# A helical minibinder against ribosomal protein bL21

The target is bL21, a protein of the large ribosomal subunit, from Chlamydiota. Its site consists of largely hydrophobic β-strands, with a glutamate and a glutamine among their side chains, and an adjoining loop.

Target sequence: MYAIFESGSKQYLIKEGDIIEVELLKKSSSEKTDVEFKNVLFINDGKNIEIGTPYLKNYYINGKILKEIKGPKVIAFKYKRRKNYKKTTGHRQKYSKVQILKINKVS

Starting binder, 88 residues: SEAEDRRTLLSVFELIKENAGDARNVAKYARFLAILAAHAGNRRLARIPERALDFVVELKRRAKRPEDRRLLQGGIAALREAIREVLQ

The predicted pose of the binder on its target:
């Protein structure tokens, strides 16, 4: 059984037990690591497929935030006419490392 | 199994064909097909995303609205990347 869900602007293909890196998730508190993904787009249970239009409302995914991590450095070029210079700016996107616990079907 | 992966890929390709008049759905299902094909990682199944790519390229060639062309191009890019990954 596997699913595709949407979080932020990206989609993720997962199975129960997978550890994935998703766009940074907001926590309600620093102590809560449980997360729920309700924007489920696709389910394959090994026999049948289900495809959302846009979401499958009868599924949700439980996960656990393991830690925050930084992605690769991204270089952006800027040009300022008054100063007539080029500047390279480094930026690293933050991600949440999440363990997928369970894919749940609601009746 | 290869048979289950084949069935799944073909099912998503059928959805692309059934939704050919809706660029947003075509792009969505093309991305799903690309994700599933790359996940399977099976060269024996590469013909399916290749056929889907040809189909979506033709849809883009006929598309008139800039938004539709942009959406279809996104689907095309996803399929090309997945095919490259599968055949590598």
């Amino acid at each position: 059984m596997y699913a595709i869900f949407e979080s932020g602007s990206k989609q993720y293909l997962i199975k129960e037990g997978d550890i994935i890196e998703v766009e940074l998730l907001k926590k309600s508190s620093s102590e809560k690591t449980d997360v729920e993904f309700k924007n489920v787009l696709f389910i394959n249970d090994g026999k049948n497929i289900e495809i959302g239009t846009p979401y499958l409302k009868n599924y949700y995914i439980n996960g656990k935030i393991l830690k925050e991590i930084k992605g690769p450095k991204v270089i952006a070029f800027k040009y300022k006419r008054r100063k007539n210079y080029k500047k390279t700016t480094g930026h690293r996107q933050k991600y949440s490392k999440v363990q997928i616990l369970k894919i749940n079907k609601v009746s | 199994s290869e048979a289950e992966d084949r069935r799944t890929l073909l099912s998503v390709f059928e959805l692309i064909k059934e939704n050919a008049g809706d660029a947003r759905n075509v792009a969505k299902y093309a991305r799903f097909l690309a994700i599933l094909a790359a996940h399977a990682g099976n060269r024996r199944l590469a013909r399916i995303p290749e056929r889907a790519l040809d189909f979506v390229v033709e849809l883009k060639r006929r598309a008139k609205r800039p938004e539709d062309r942009r959406l279809l191009q996104g689907g095309i890019a996803a399929l090309r990347e997945a095919i490259r990954e599968v055949l590598q």

The target's strands present Tyr2, Ile4, Glu6, Gln11, Leu13, Leu41, Phe42, Ile49 and Ile51, and its loop adds Gly52, Thr53, Pro54 and Tyr55. The binder meets this surface with its first two helices. Each design makes one change to the current lead, the best design so far, and is compared with it. All structures and effects on binding are computed predictions rather than measurements.

## The binder opposite target Gln11 and Ile51

The first design models R31T, which appears to enhance binding. Arg31, on binder helix 2, has no stable partner, whereas threonine rests against target Gln11. Binder Lys28 gains a backbone hydrogen bond to that glutamine and binder Ile35 also reaches it, although binder Leu15 loosens from target Ile51. The shorter side chain may let the helix settle around Gln11. This design becomes the current lead.

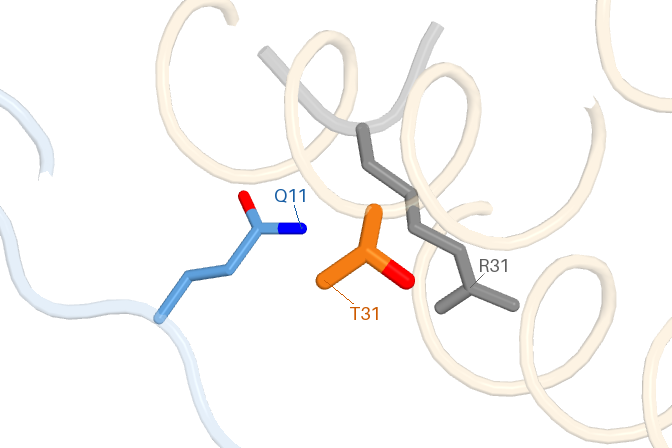
R31T beside target Gln11, with the old side chain in gray, the new one in orange and the target in blue. Throughout, dashed lines are the polar contacts of just the one model drawn; the text goes by what most predictions agree on, which may be fewer bonds.

Engagement of the target by the S11Y variant is predicted to wane. Ser11, on binder helix 1, only grazes target Ile51, while tyrosine lies against it. The added contact does not explain the decline, and serine stays.

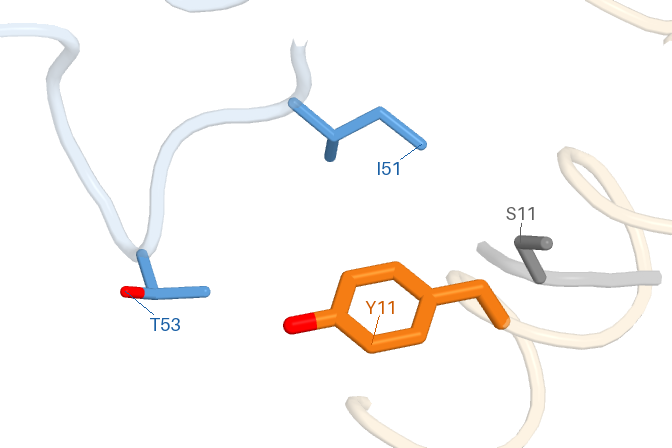
S11Y with target Ile51 and Thr53.

With T31L, predicted binding weakens relative to the current lead. The variant cannot be placed reliably on the target, so its contacts are unknown. Leucine is larger than threonine and wholly nonpolar, which may suit the amide of target Gln11 poorly.

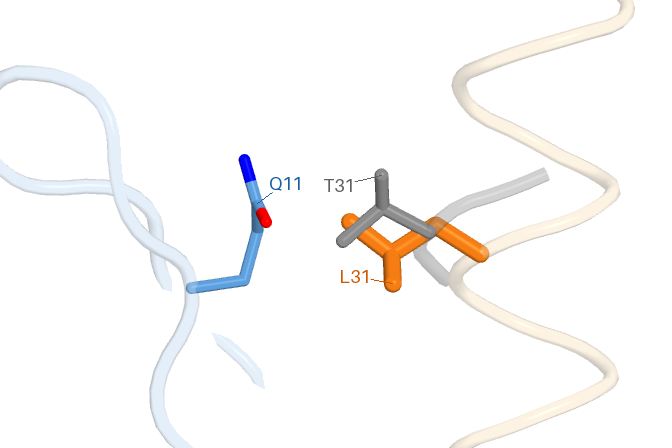
T31L beside target Gln11.

T31H sends predicted affinity sharply down. Threonine's fit against target Gln11 gives way to an uncertain binding arrangement. Histidine is polar, but its ring may be too bulky for this spot.

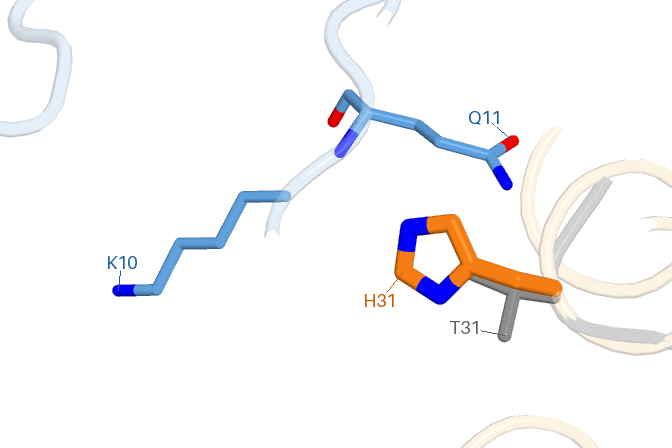
T31H superimposed on the current lead's pose, with target Lys10 and Gln11.

T31V in the binder is expected to lower affinity greatly, and no dependable complex emerges. Valine has nearly the shape of threonine, with a methyl in place of the hydroxyl, so size alone cannot explain this position. Taken together, the variants suggest that a side chain beside target Gln11 should be both small and polar. Thr31 is retained.

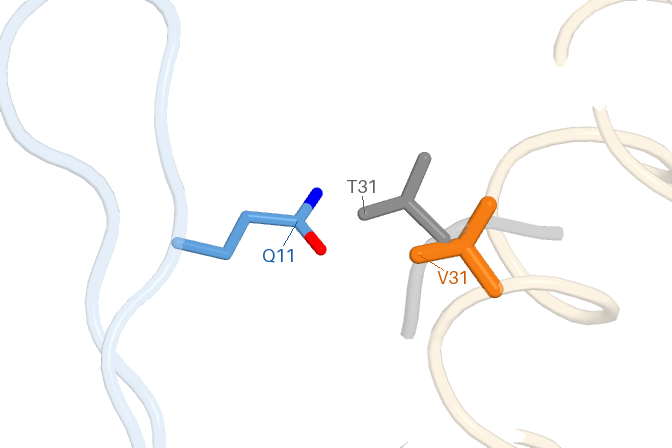
T31V next to target Gln11.

## Helix 1 against the target's strands

The change modeled next is S11N, and it appears to impair binding severely. Serine's light touch on target Ile51 is replaced by a complex too uncertain to interpret. Since tyrosine and asparagine differ in chemistry but are both larger than serine, binder position 11 probably favors a small residue.

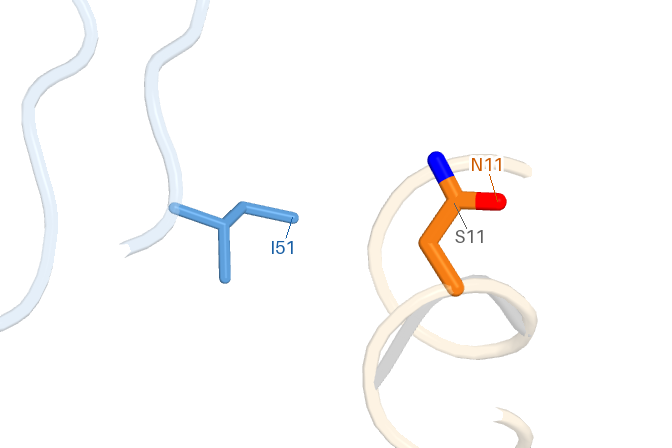
S11N overlaid on the current lead's pose, with target Ile51.

Predicted engagement of the target falls steeply with T8F. In the current lead, binder Thr8 nestles against target Phe42 and Ile49. Phenylalanine would match those hydrophobic neighbors chemically, yet the variant finds no convincing placement, perhaps because the ring lacks room. Thr8 stays.

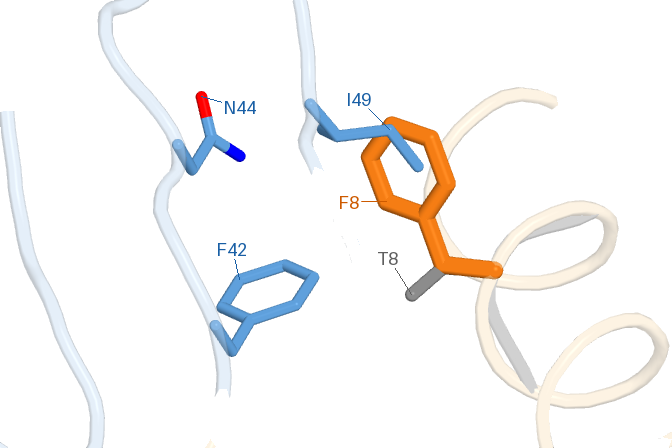
T8F superimposed on the current lead's pose, with target Phe42, Asn44 and Ile49.

## Helix 2 across the loop and strands

With K28R, predicted binding improves on the current lead. Binder Lys28 already forms a salt bridge with target Glu6, a hydrogen bond to Tyr55 and a backbone hydrogen bond to Gln11. Arginine preserves these and also packs against Glu6. Its broad, flat guanidinium group plausibly fills this polar corner better while supplying the same charge. Arg28 is carried forward alongside Thr31.

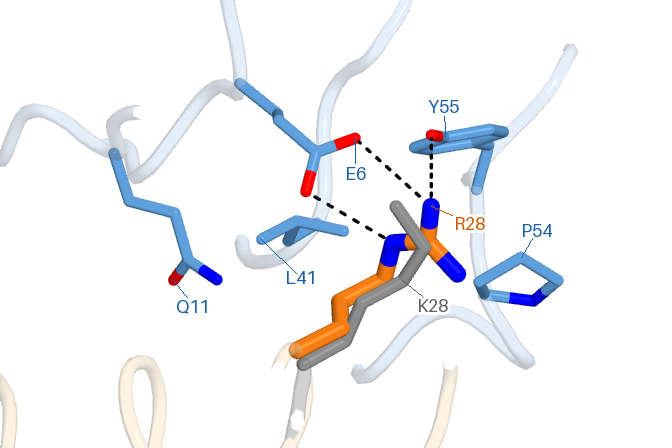
K28R among target Glu6, Gln11, Leu41, Pro54 and Tyr55.

Y29V brings computed affinity far down. Binder Tyr29 leans on Pro54 in the target's loop, a common pairing of aromatic and proline rings. The valine design has no well-defined bound position, possibly because its short side chain cannot reach the loop. Tyrosine remains.

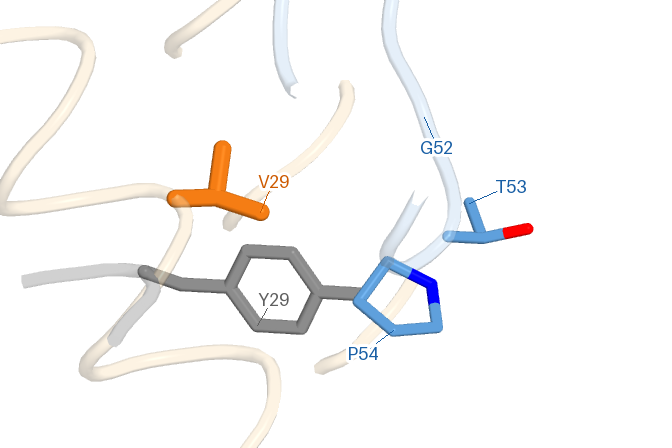
Y29V with target Gly52, Thr53 and Pro54.

I35Y is expected to cost the binder much of its affinity. Binder Ile35 sits among target Ile4, Gln11 and Leu13, and with tyrosine the docking becomes uncertain. A long, rigid ring may hold the helix away from the strands.

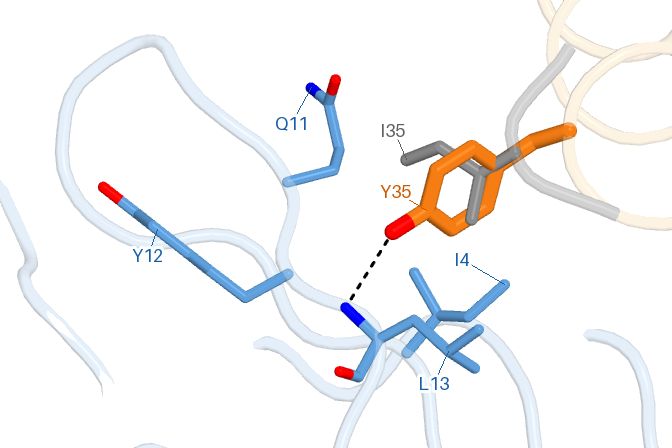
I35Y with target Ile4, Gln11, Tyr12 and Leu13.

When R28M is modeled, binding appears greatly impaired. Methionine lies against target Pro54 but gives up arginine's salt bridge to Glu6 and its hydrogen bonds to Gln11 and Tyr55. The losses spread: binder Tyr29 leaves Pro54, while binder Thr31 loses its packing on Gln11 and binder Phe32 its backbone hydrogen bond there. The positive charge at position 28 thus seems to align this stretch of helix, and arginine is kept.

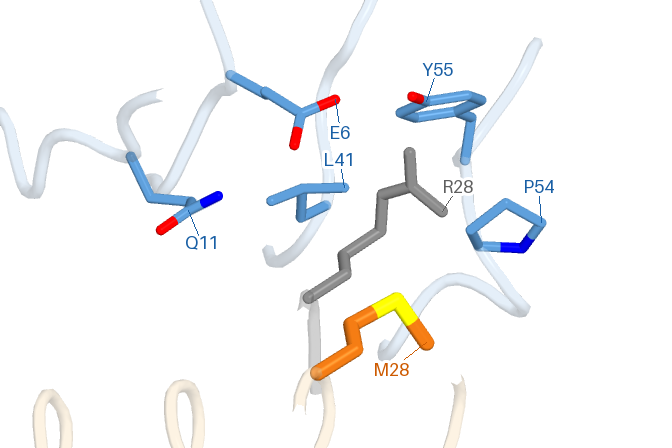
R28M among target Glu6, Gln11, Leu41, Pro54 and Tyr55.

The I35M variant is predicted to engage the target less well. Methionine keeps isoleucine's contacts with target Ile4, Gln11 and Leu13 and adds Tyr12, so lost contacts are not the explanation. Considered with the tyrosine result, this suggests a preference for a compact side chain. Ile35 stays.

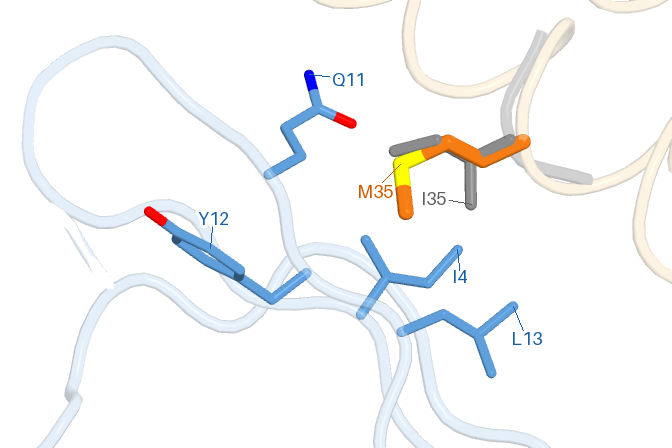
I35M with target Ile4, Gln11, Tyr12 and Leu13.

## The edges of the site

With H39D, predicted binding is much weaker than in the current lead. His39, on binder helix 2, contacts target Tyr2 and Leu13, but aspartate reaches only Leu13. Farther along the helix, binder Arg28 loses its hydrogen bonds to target Gln11 and Tyr55, and binder Tyr29 parts from target Pro54. A short, negative side chain on this fairly nonpolar patch may shift the whole helix.

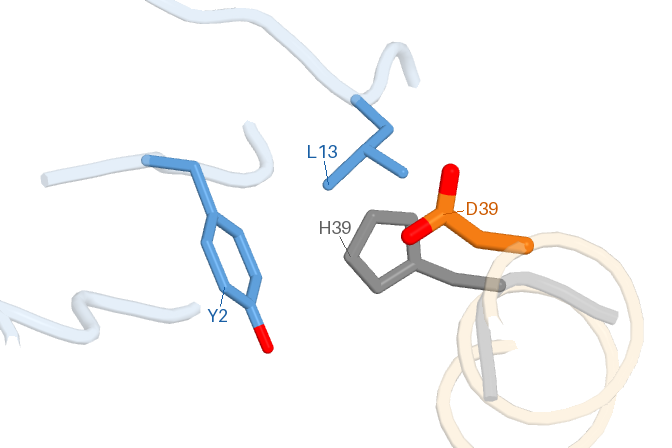
H39D beside target Tyr2 and Leu13.

L15T moves predicted affinity down. Leu15, on binder helix 1, only brushes target Ile51, Gly52 and Thr53, and threonine makes no lasting contact at all. Binder Arg28 gains contact with target Pro54, and binder Tyr29 a hydrogen bond to the backbone of target Gly52, but these apparently do not compensate. Even light hydrophobic cover seems useful here, and Leu15 remains.

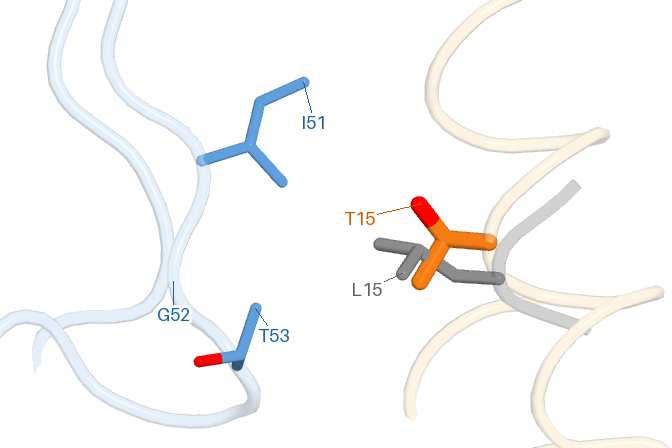
L15T with target Ile51, Gly52 and Thr53.

H39I in the binder is expected to lower affinity sharply. No trustworthy arrangement replaces the one in which histidine meets target Tyr2 and Leu13. Hydrophobicity alone seems insufficient, and a β-branched residue may fit against the tyrosine less well than a flat ring does.

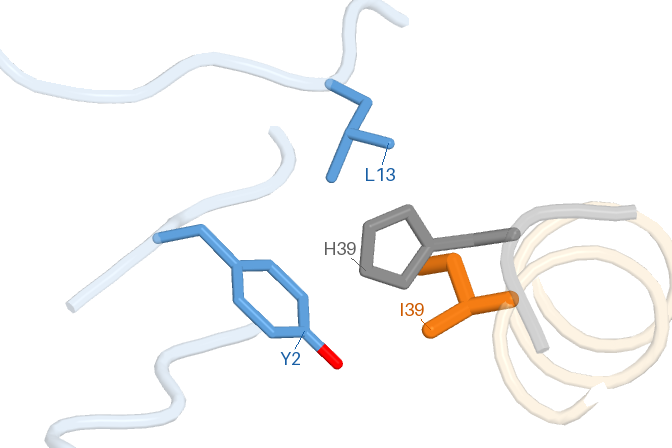
H39I beside target Tyr2 and Leu13.

## Helix 2 over the hydrophobic face

The change modeled here is F32L, and it appears to enhance binding greatly. Binder Phe32 contacts target Ile4, Phe42 and Ile51. Leucine keeps Ile4 and the backbone hydrogen bond to Gln11, but exchanges Phe42 and Ile51 for Leu41, while binder Val12 now meets target Ile51. The smaller hydrophobic side chain may allow both helices to seat more closely. Leu32 joins Arg28 and Thr31 in the current lead.

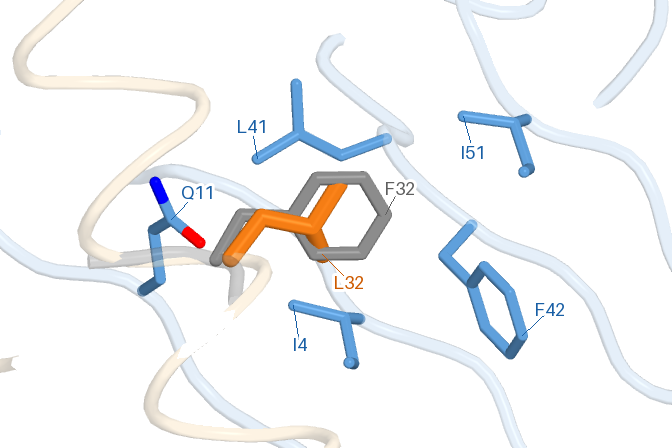
F32L among target Ile4, Gln11, Leu41, Phe42 and Ile51.

Engagement by the H39R variant is predicted to persist about unchanged. Arginine preserves histidine's packing against target Tyr2 and Leu13 and adds a hydrogen bond to Tyr2, while binder Leu32 gains contact with target Phe42. These additions bring no clear benefit. Unlike aspartate and isoleucine, histidine and arginine both offer a flat, nitrogen-bearing group, which may be what suits Tyr2. The current lead keeps His39.

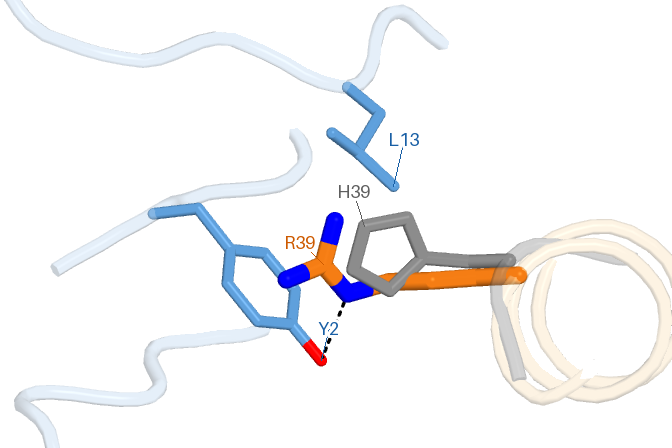
H39R beside target Tyr2 and Leu13.

## The interface as a whole

The best design combines K28R, R31T and F32L. It is predicted to bind far better than the starting binder, and its interface is modeled with confidence.

Final sequence: SEAEDRRTLLSVFELIKENAGDARNVARYATLLAILAAHAGNRRLARIPERALDFVVELKRRAKRPEDRRLLQGGIAALREAIREVLQ

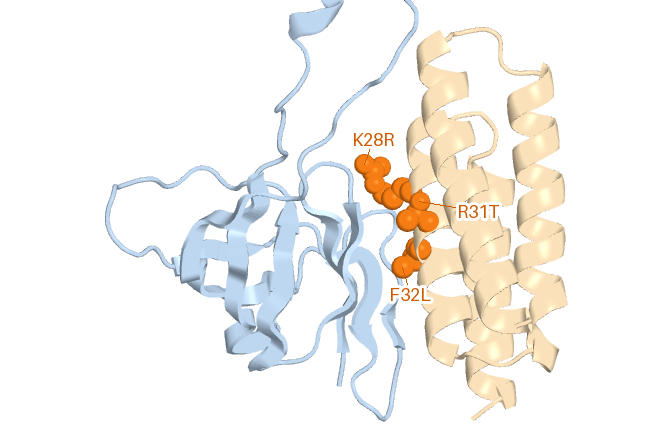
The final complex, with the target in pale blue, the binder in pale orange and the side chains changed by K28R, R31T and F32L as orange spheres.

The predictions favor a binder whose second helix carries most of the interface. At the polar end, position 28 needs a positive side chain, preferably arginine, to meet target Glu6 and Tyr55. Next to it, binder Tyr29 covers target Pro54, and a small, polar threonine at 31 lies against target Gln11. Over the hydrophobic strands, medium-sized aliphatic residues are favored: binder Leu32 on target Ile4 and Leu41, and binder Ile35 on target Ile4 and Leu13. Binder Leu36, which is not varied, adds contact with target Phe42. Position 39 accepts histidine or arginine against target Tyr2 and Leu13. Helix 1 supports this arrangement with small residues at 8 and 11 and hydrophobic contact from Val12 and Leu15.

The predictions disfavor extra bulk at binder positions 8, 11, 31 and 35, loss of the charge at 28 or the hydroxyl at 31, shorter side chains at 15 and 29, and aspartate or isoleucine at 39. On this target, a side chain of suitable size and polarity appears to matter more than one that simply touches more of the surface.